Edits to a helical minibinder against a Pseudoxanthomonas MarR family regulator

The starting design is a 64-residue minibinder that lays two helices, joined by a loop, against a DNA-binding MarR family transcriptional regulator from Pseudoxanthomonas. All structures and binding effects described here are computational predictions, with no experimental measurement behind them.

Target sequence: MPLPPDTACTCFQLRRAARQASQLYDRALAAIGLSLNEYSILRRAQKGTRTLGELAEVCGMDRSTLTRNLRPLLARGLLREARGEDARQRLIQLTPKGERAIAQAIPLWQQAQAQMTALFGAGPMRRLNDDLDALHAALRPLREAA

Starting binder sequence: GALEEYKRVFEQSLEAYIEIFKQNPNLSPENREAILRMFIESQAYVLPIYIKLEIEEKEEEEEQ

Predicted structure:
Amino acid sequence: MPLPPDTACTCFQLRRAARQASQLYDRALAAIGLSLNEYSILRRAQKGTRTLGELAEVCGMDRSTLTRNLRPLLARGLLREARGEDARQRLIQLTPKGERAIAQAIPLWQQAQAQMTALFGAGPMRRLNDDLDALHAALRPLREAA
Amino acid sequence: GALEEYKRVFEQSLEAYIEIFKQNPNLSPENREAILRMFIESQAYVLPIYIKLEIEEKEEEEEQ
Repeated sequence: MPLPPDTACTCFQLRRAARQASQLYDRALAAIGLSLNEYSILRRAQKGTRTLGELAEVCGMDRSTLTRNLRPLLARGLLREARGEDARQRLIQLTPKGERAIAQAIPLWQQAQAQMTALFGAGPMRRLNDDLDALHAALRPLREAA
Repeated sequence: GALEEYKRVFEQSLEAYIEIFKQNPNLSPENREAILRMFIESQAYVLPIYIKLEIEEKEEEEEQ
């Protein structure tokens, strides 16, 4: 029996595309000493103070991965920890130094986005992002069942 | 200060976008407009941040 075409595997396609895109964004952000993951964490922290668990969820990372990525951001003073209403709860907050890092990063991140848009097209980029958002939403029951 | 940093960020970003257009001379008008909007929007977003930082830096210098 013939195997299904390899391009039919959505997971493979997502992983390959993410790897290629990440290389472009990481290269751009390296100019200010940030990785794409670090930039993503800072932008989510910019939206408001969050618990460690909430930040992991919005970043799409498991707890251990987030903790590992937070360490250099905390050490550089871009983020800080604070206590929540329950003193056992850790909150992550953006600092003024972190806000400055975001301001330096946004044009670099957008430059990578513009390069992809020049190659792929604005319309296809919008459709891709819309489909990825829909997929994320559609998979919600699997995240809750886990 | 922070505004001098913003000038450098702006100039570096502008040069990068000029290079994108040079490397992609056959972009459709739609794609050219989208890329230009990305540049403008990113700069419009960060400028207020740099203004706030400049004010804070001057206040700190006056308190020193």

The binder mainly covers the helical stretch of the target from E99 to R126. Its first helix contributes E5, V9, A16, Y17 and I20, its loop N24 and L27, and its second helix a series of side chains from E30 to E57. Each variant is made from the current lead, initially the starting design, and compared with it. All edits are to the binder.

The M38Q variant roughly matches the current lead in predicted binding. M38, on the second helix, lies against target Q110, Q113, A114 and T117. Glutamine keeps the Q110 contact and forms a hydrogen bond to T117, which may offset its narrower coverage. The edit is not carried forward.

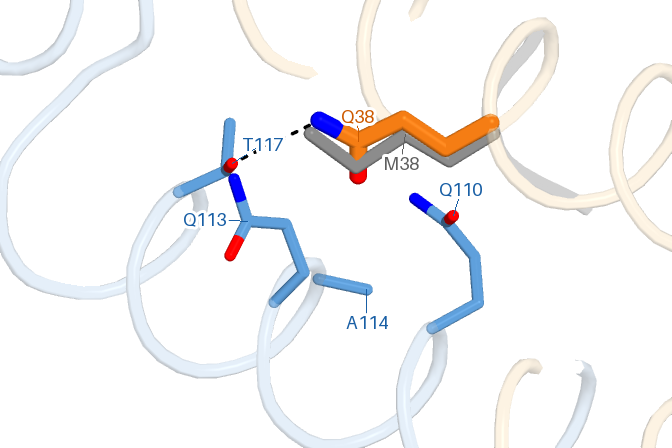
M38Q is shown with target Q110, Q113, A114 and T117, with the old side chain gray, the new one orange and the target's residues blue. The close-ups each come from a single predicted structure, whose polar contacts are dashed; the discussion ignores those that don't recur across predictions.

With N24V, M38Q and I49H, the binder is predicted to hold the target far less firmly, and the set is dropped. In the lead, loop residue N24 touches target A118, and I49 meets target E99 and A103. The variant cannot be placed reliably, so its contacts are unknown. Since M38Q alone is about neutral, suspicion falls on the other edits or on the combination.

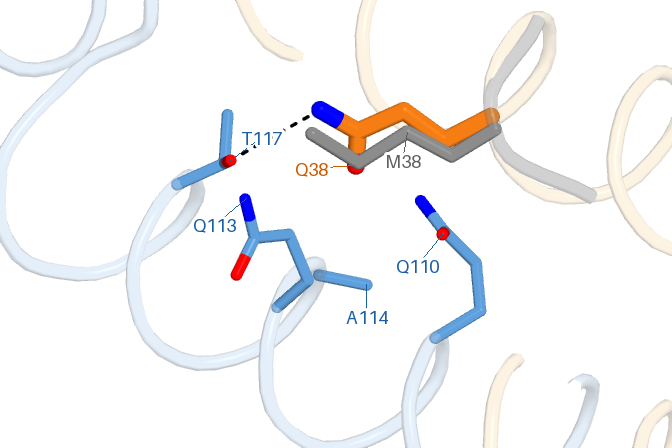
M38Q is shown with target Q110, Q113, A114 and T117.

For the variant combining Y17R, I49Q and E57Q, the modelled interface binds far worse. The edits remove a ring that lies against target Q111 and A114 and hydrogen-bonds to the Q110 backbone, a hydrophobic side chain beside target A103, and a charge paired with target R100. Any of these losses could matter, but no dependable binding arrangement emerges to distinguish them. The lead is unchanged.

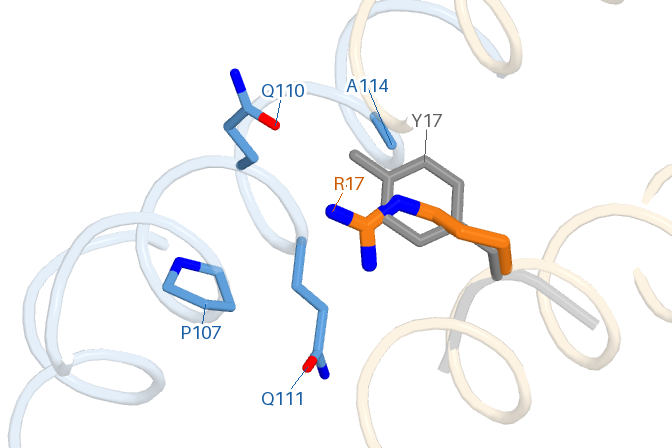
Y17R is shown with target P107, Q110, Q111 and A114.

When I49M is put into the binder, predicted affinity falls. Both side chains touch target A103, but the longer, unbranched methionine meets I102 in place of E99. That hydrophobic pairing looks reasonable, and the contacts do not explain the decline. The lead keeps I49.

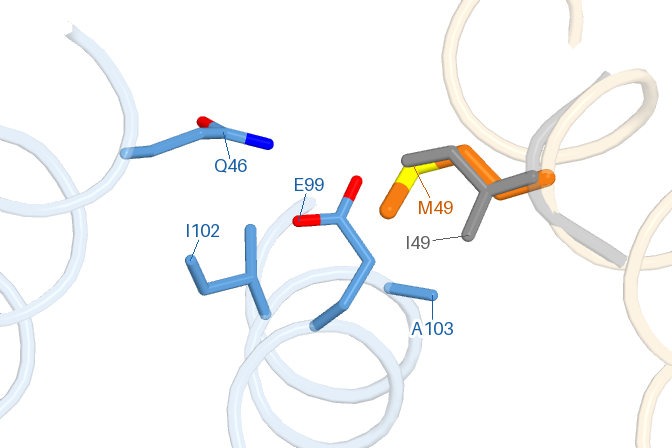
I49M is shown with target Q46, E99, I102 and A103.

The N31S variant outperforms the current lead in the predictions. Near the start of the second helix, N31 touches target G121 and hydrogen-bonds to the backbone of A122. Serine keeps the bond and gives up the G121 contact, suggesting that a smaller polar group fits more easily this close to the target's main chain. This variant becomes the current lead.

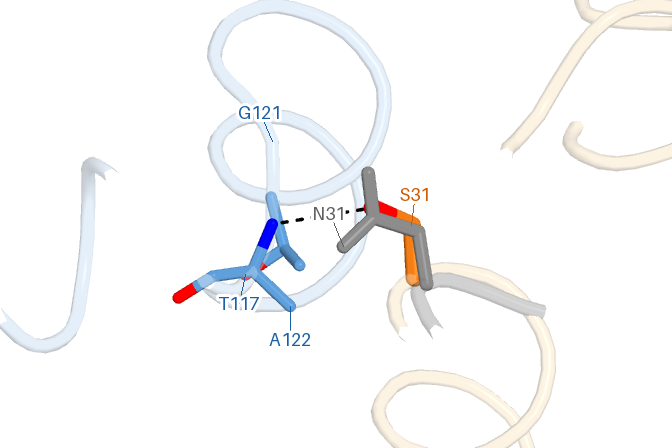
N31S is shown with target T117, G121 and A122.

With Y45E, the binder is expected to hold the target more firmly. In the lead, Y45 rests against target I106 and hydrogen-bonds to target R43. Glutamate still reaches I106 and forms a salt bridge with the arginine. The charge pairing plausibly outweighs two other changes: binder I20 leaves target Q115, and binder E56 now lies near the similarly charged target E99. Y45E joins N31S in the lead.

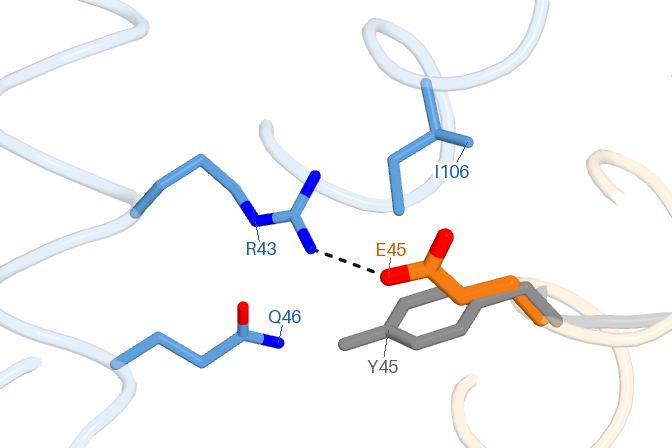
Y45E is shown with target R43, Q46 and I106.

For the Q43M variant, the interface binds about as well as before in the model. Binder Q43 only grazes target P107, whereas methionine settles against it. Binder S13 also gains a hydrogen bond to target Q111, and E56 is no longer close to target E99. These apparently helpful changes bring no clear benefit, and the edit is not retained.

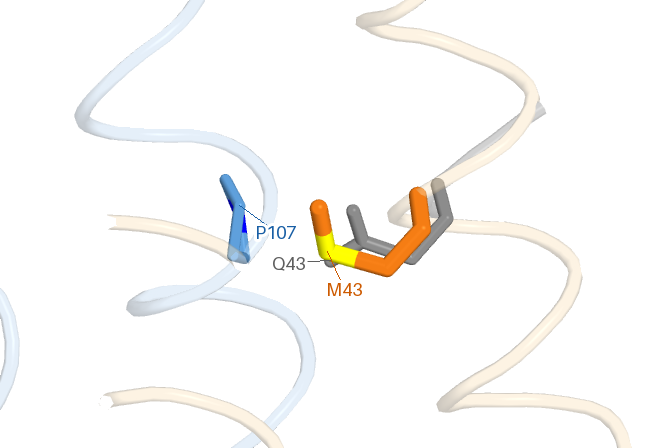
Q43M is shown with target P107.

When E30Y is introduced, computed affinity falls. Binder E30 touches target A122 and forms a salt bridge with R126. Tyrosine lies against A122 and G123 but cannot supply the charge pairing. The lost bridge probably costs more than is gained from the ring or from the return of binder I20 to target Q115. E30 stays.

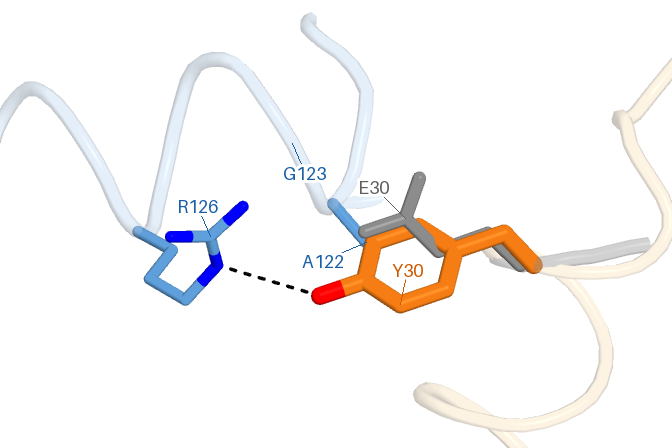
E30Y is shown with target A122, G123 and R126.

The set L27I, E45H and Y50F is predicted to underperform the current lead by a wide margin and is discarded. Binder positions 27, 45 and 50 keep their contacts with target A118, I106 and A103, respectively, but histidine loses the salt bridge to target R43. That loss fits the earlier gain from glutamate, although the other edits may share responsibility.

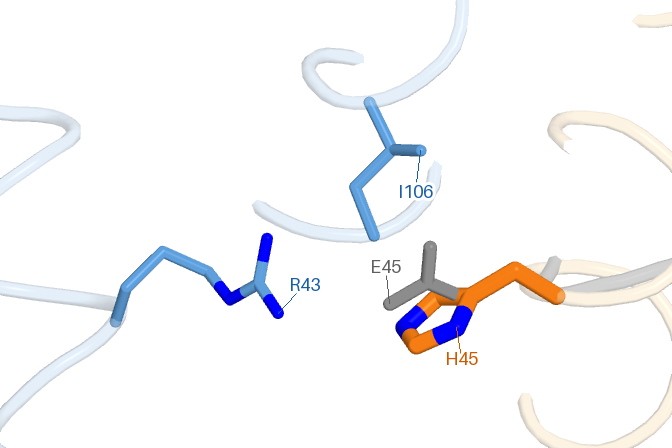
E45H is shown with target R43 and I106.

With V46T, the modelled binder holds the target less firmly. Binder V46 sits among target A103, I106 and P107, a nonpolar patch. Threonine has a similar shape but replaces a methyl with a hydroxyl, and it keeps only the A103 contact. Binder V9 also loses touch with target P107. The patch appears to prefer a fully hydrophobic partner, and valine is kept.

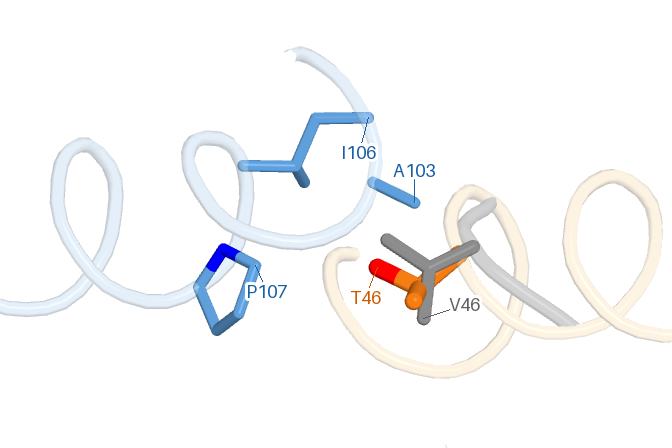
V46T is shown with target A103, I106 and P107.

For the variant carrying A2I, I20V and M38Q, the interface is predicted to bind worse. Position 2 only skims target R100 with either side chain. Shortening I20 removes its contact with target A114, leaving marginal approaches to Q115 and A118, while Q38 trades the broad coverage of methionine for a hydrogen bond to target T117. Binder E57 also loses its salt bridge to target R100. Thinner packing around A114 may contribute, but no edit is isolated and none is kept.

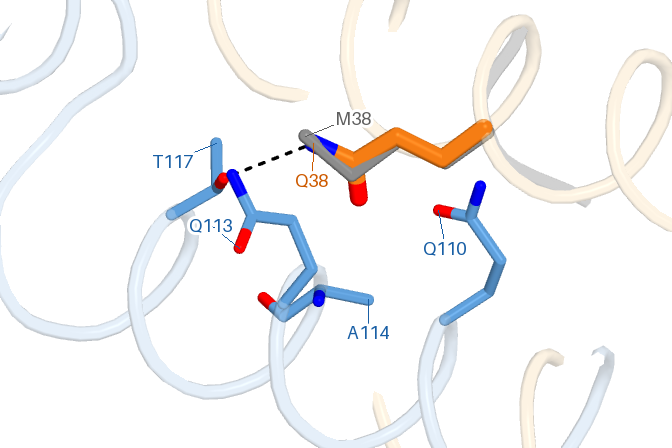
M38Q is shown with target Q110, Q113, A114 and T117.

When E5N, E30S and K52Y enter the binder together, predicted affinity falls sharply. The original residues form salt bridges with target R100, R126 and E99, respectively, and E5 also hydrogen-bonds to target Q104. N5 and Y52 find no stable partner, S30 merely brushes target A122, and the bridge from binder E57 to R100 disappears too. Losing charge pairs at both ends of the interface is the likely cause. The lead stands.

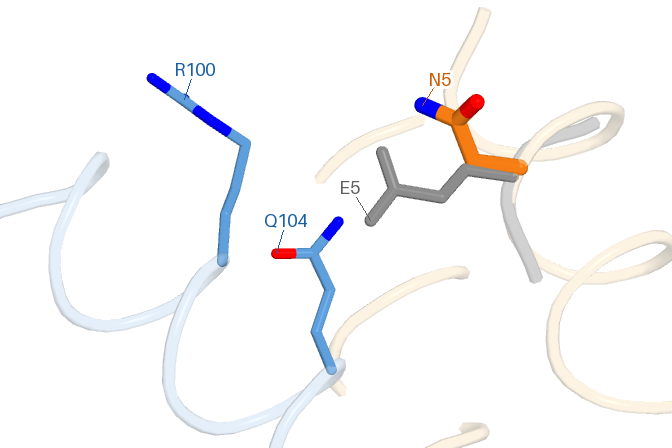
E5N is shown with target R100 and Q104.

The set I35Y, M38L and S42Y falls far short of the current lead in computed binding. Y35 keeps the isoleucine's contacts with target T117, A114 and A118 and adds backbone hydrogen bonds to the latter two. Y42 extends beyond target Q110 to I106 and W109. However, L38 no longer reaches A114 or T117, and binder Y17 loses its hold on Q110, Q111 and A114. The added bulk may displace Y17, so that local gains cost an existing anchor. The set is dropped.

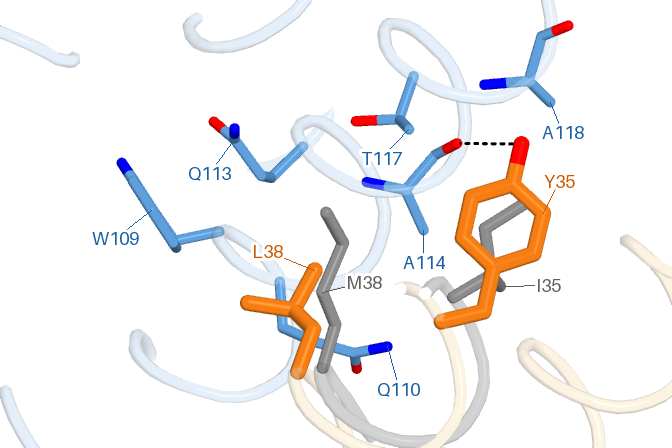
I35Y and M38L are shown with target W109, Q110, Q113, A114, T117 and A118.

With E5R, the binder is expected to hold the target less firmly. Glutamate on the first helix engages target R100 and Q104, whereas arginine makes no lasting contact, probably because it shares the charge of R100. Binder E57 loses its bridge to R100 as well. Binder I20 regains target Q115 and E56 is no longer near target E99, but this seems not to compensate. E5 is retained.

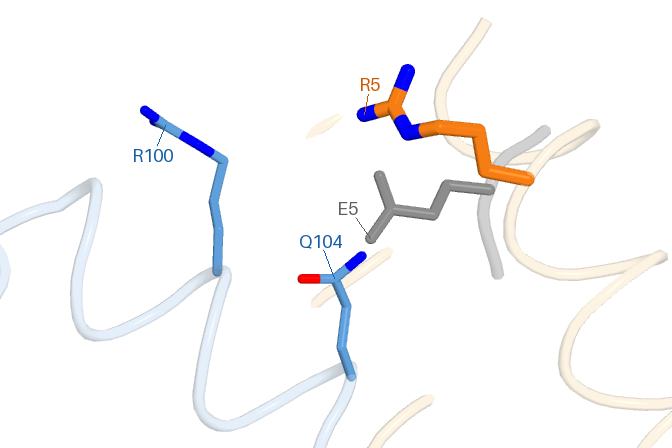
E5R is shown with target R100 and Q104.

For the variant with Q12N, I49M and L53F, the modelled interface binds better. Position 12 has no consistent target contact before or after, and M49 again exchanges target E99 for I102 while keeping A103. Where L53 touches target P96 and R100, the broader F53 ring spans E99, R100 and A103. Binder I20 regains target Q115, and E5 packs less closely with R100. Because I49M alone was unfavorable in the starting design, F53 or its pairing with M49 is a plausible source of the gain, though this is not isolated. All three edits pass into the current lead.

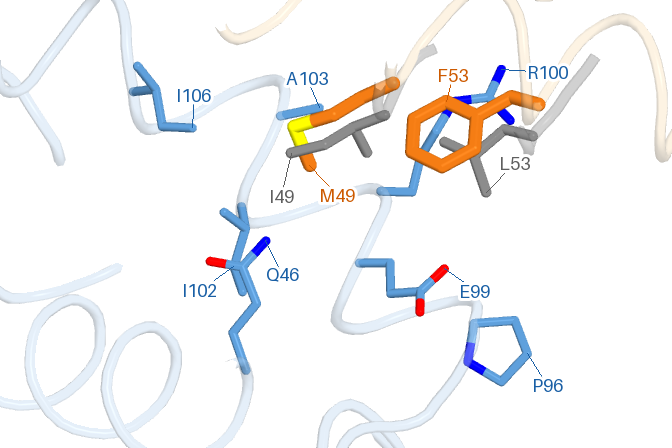
I49M and L53F are shown with target Q46, P96, E99, R100, I102, A103 and I106.

When E45Y, M49I and F53L are applied, predicted affinity falls steeply. Y45 keeps target I106 but swaps the salt bridge with target R43 for a hydrogen bond to target Q46. I49 returns from target I102 to E99, and L53 retains only R100, against which binder E5 packs again. These reversions to starting residues support the joint value of E45, M49 and F53 without separating their contributions. They are not kept.

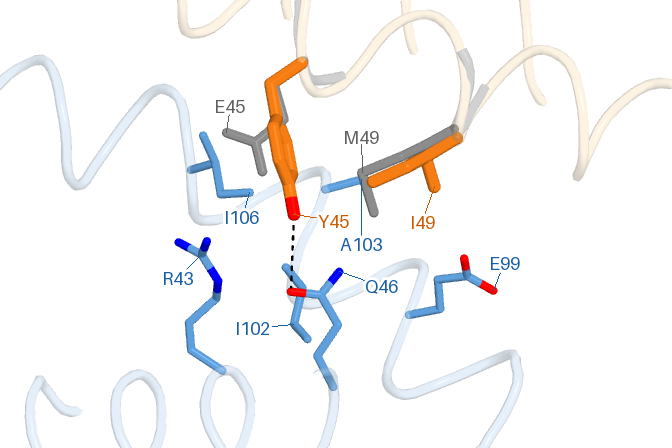
M49I and E45Y are shown with target R43, Q46, E99, I102, A103 and I106.

The best design overall carries Q12N, N31S, Y45E, I49M and L53F. Its predicted binding is far better than that of the starting design, and its interface is modelled with confidence.

Final binder sequence: GALEEYKRVFENSLEAYIEIFKQNPNLSPESREAILRMFIESQAEVLPMYIKFEIEEKEEEEEQ

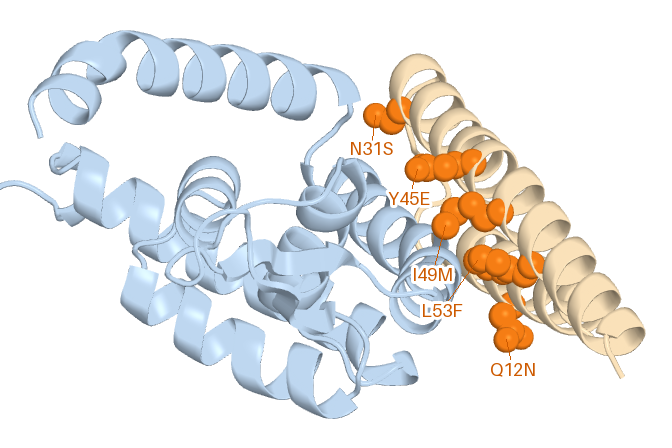
The whole final complex is shown with the target pale blue, the binder pale orange and the side chains that differ from the start as orange spheres.

Against this target, the predictions favor complementary charges around a closely packed center. Acidic binder side chains suit position 5 opposite target R100, position 30 opposite R126 and position 45 opposite R43, each supported by a single edit. Binder E57 and K52 add bridges to target R100 and E99, although they are edited only in combinations. A small hydrogen-bonding residue is favored at binder position 31, beside the target A122 backbone.

In the center, the predictions favor nonpolar valine at binder position 46 against target A103, I106 and P107, with M49 and F53 together covering the surface around A103. Binder Y17, I20, I35 and M38 surround target A114, and position 38 accepts glutamine when it is the only edit. The changes to avoid are removing or reversing the paired charges, placing a hydroxyl at position 46, and enlarging positions 35 and 42 together with M38L, which adds contacts at the apparent expense of Y17.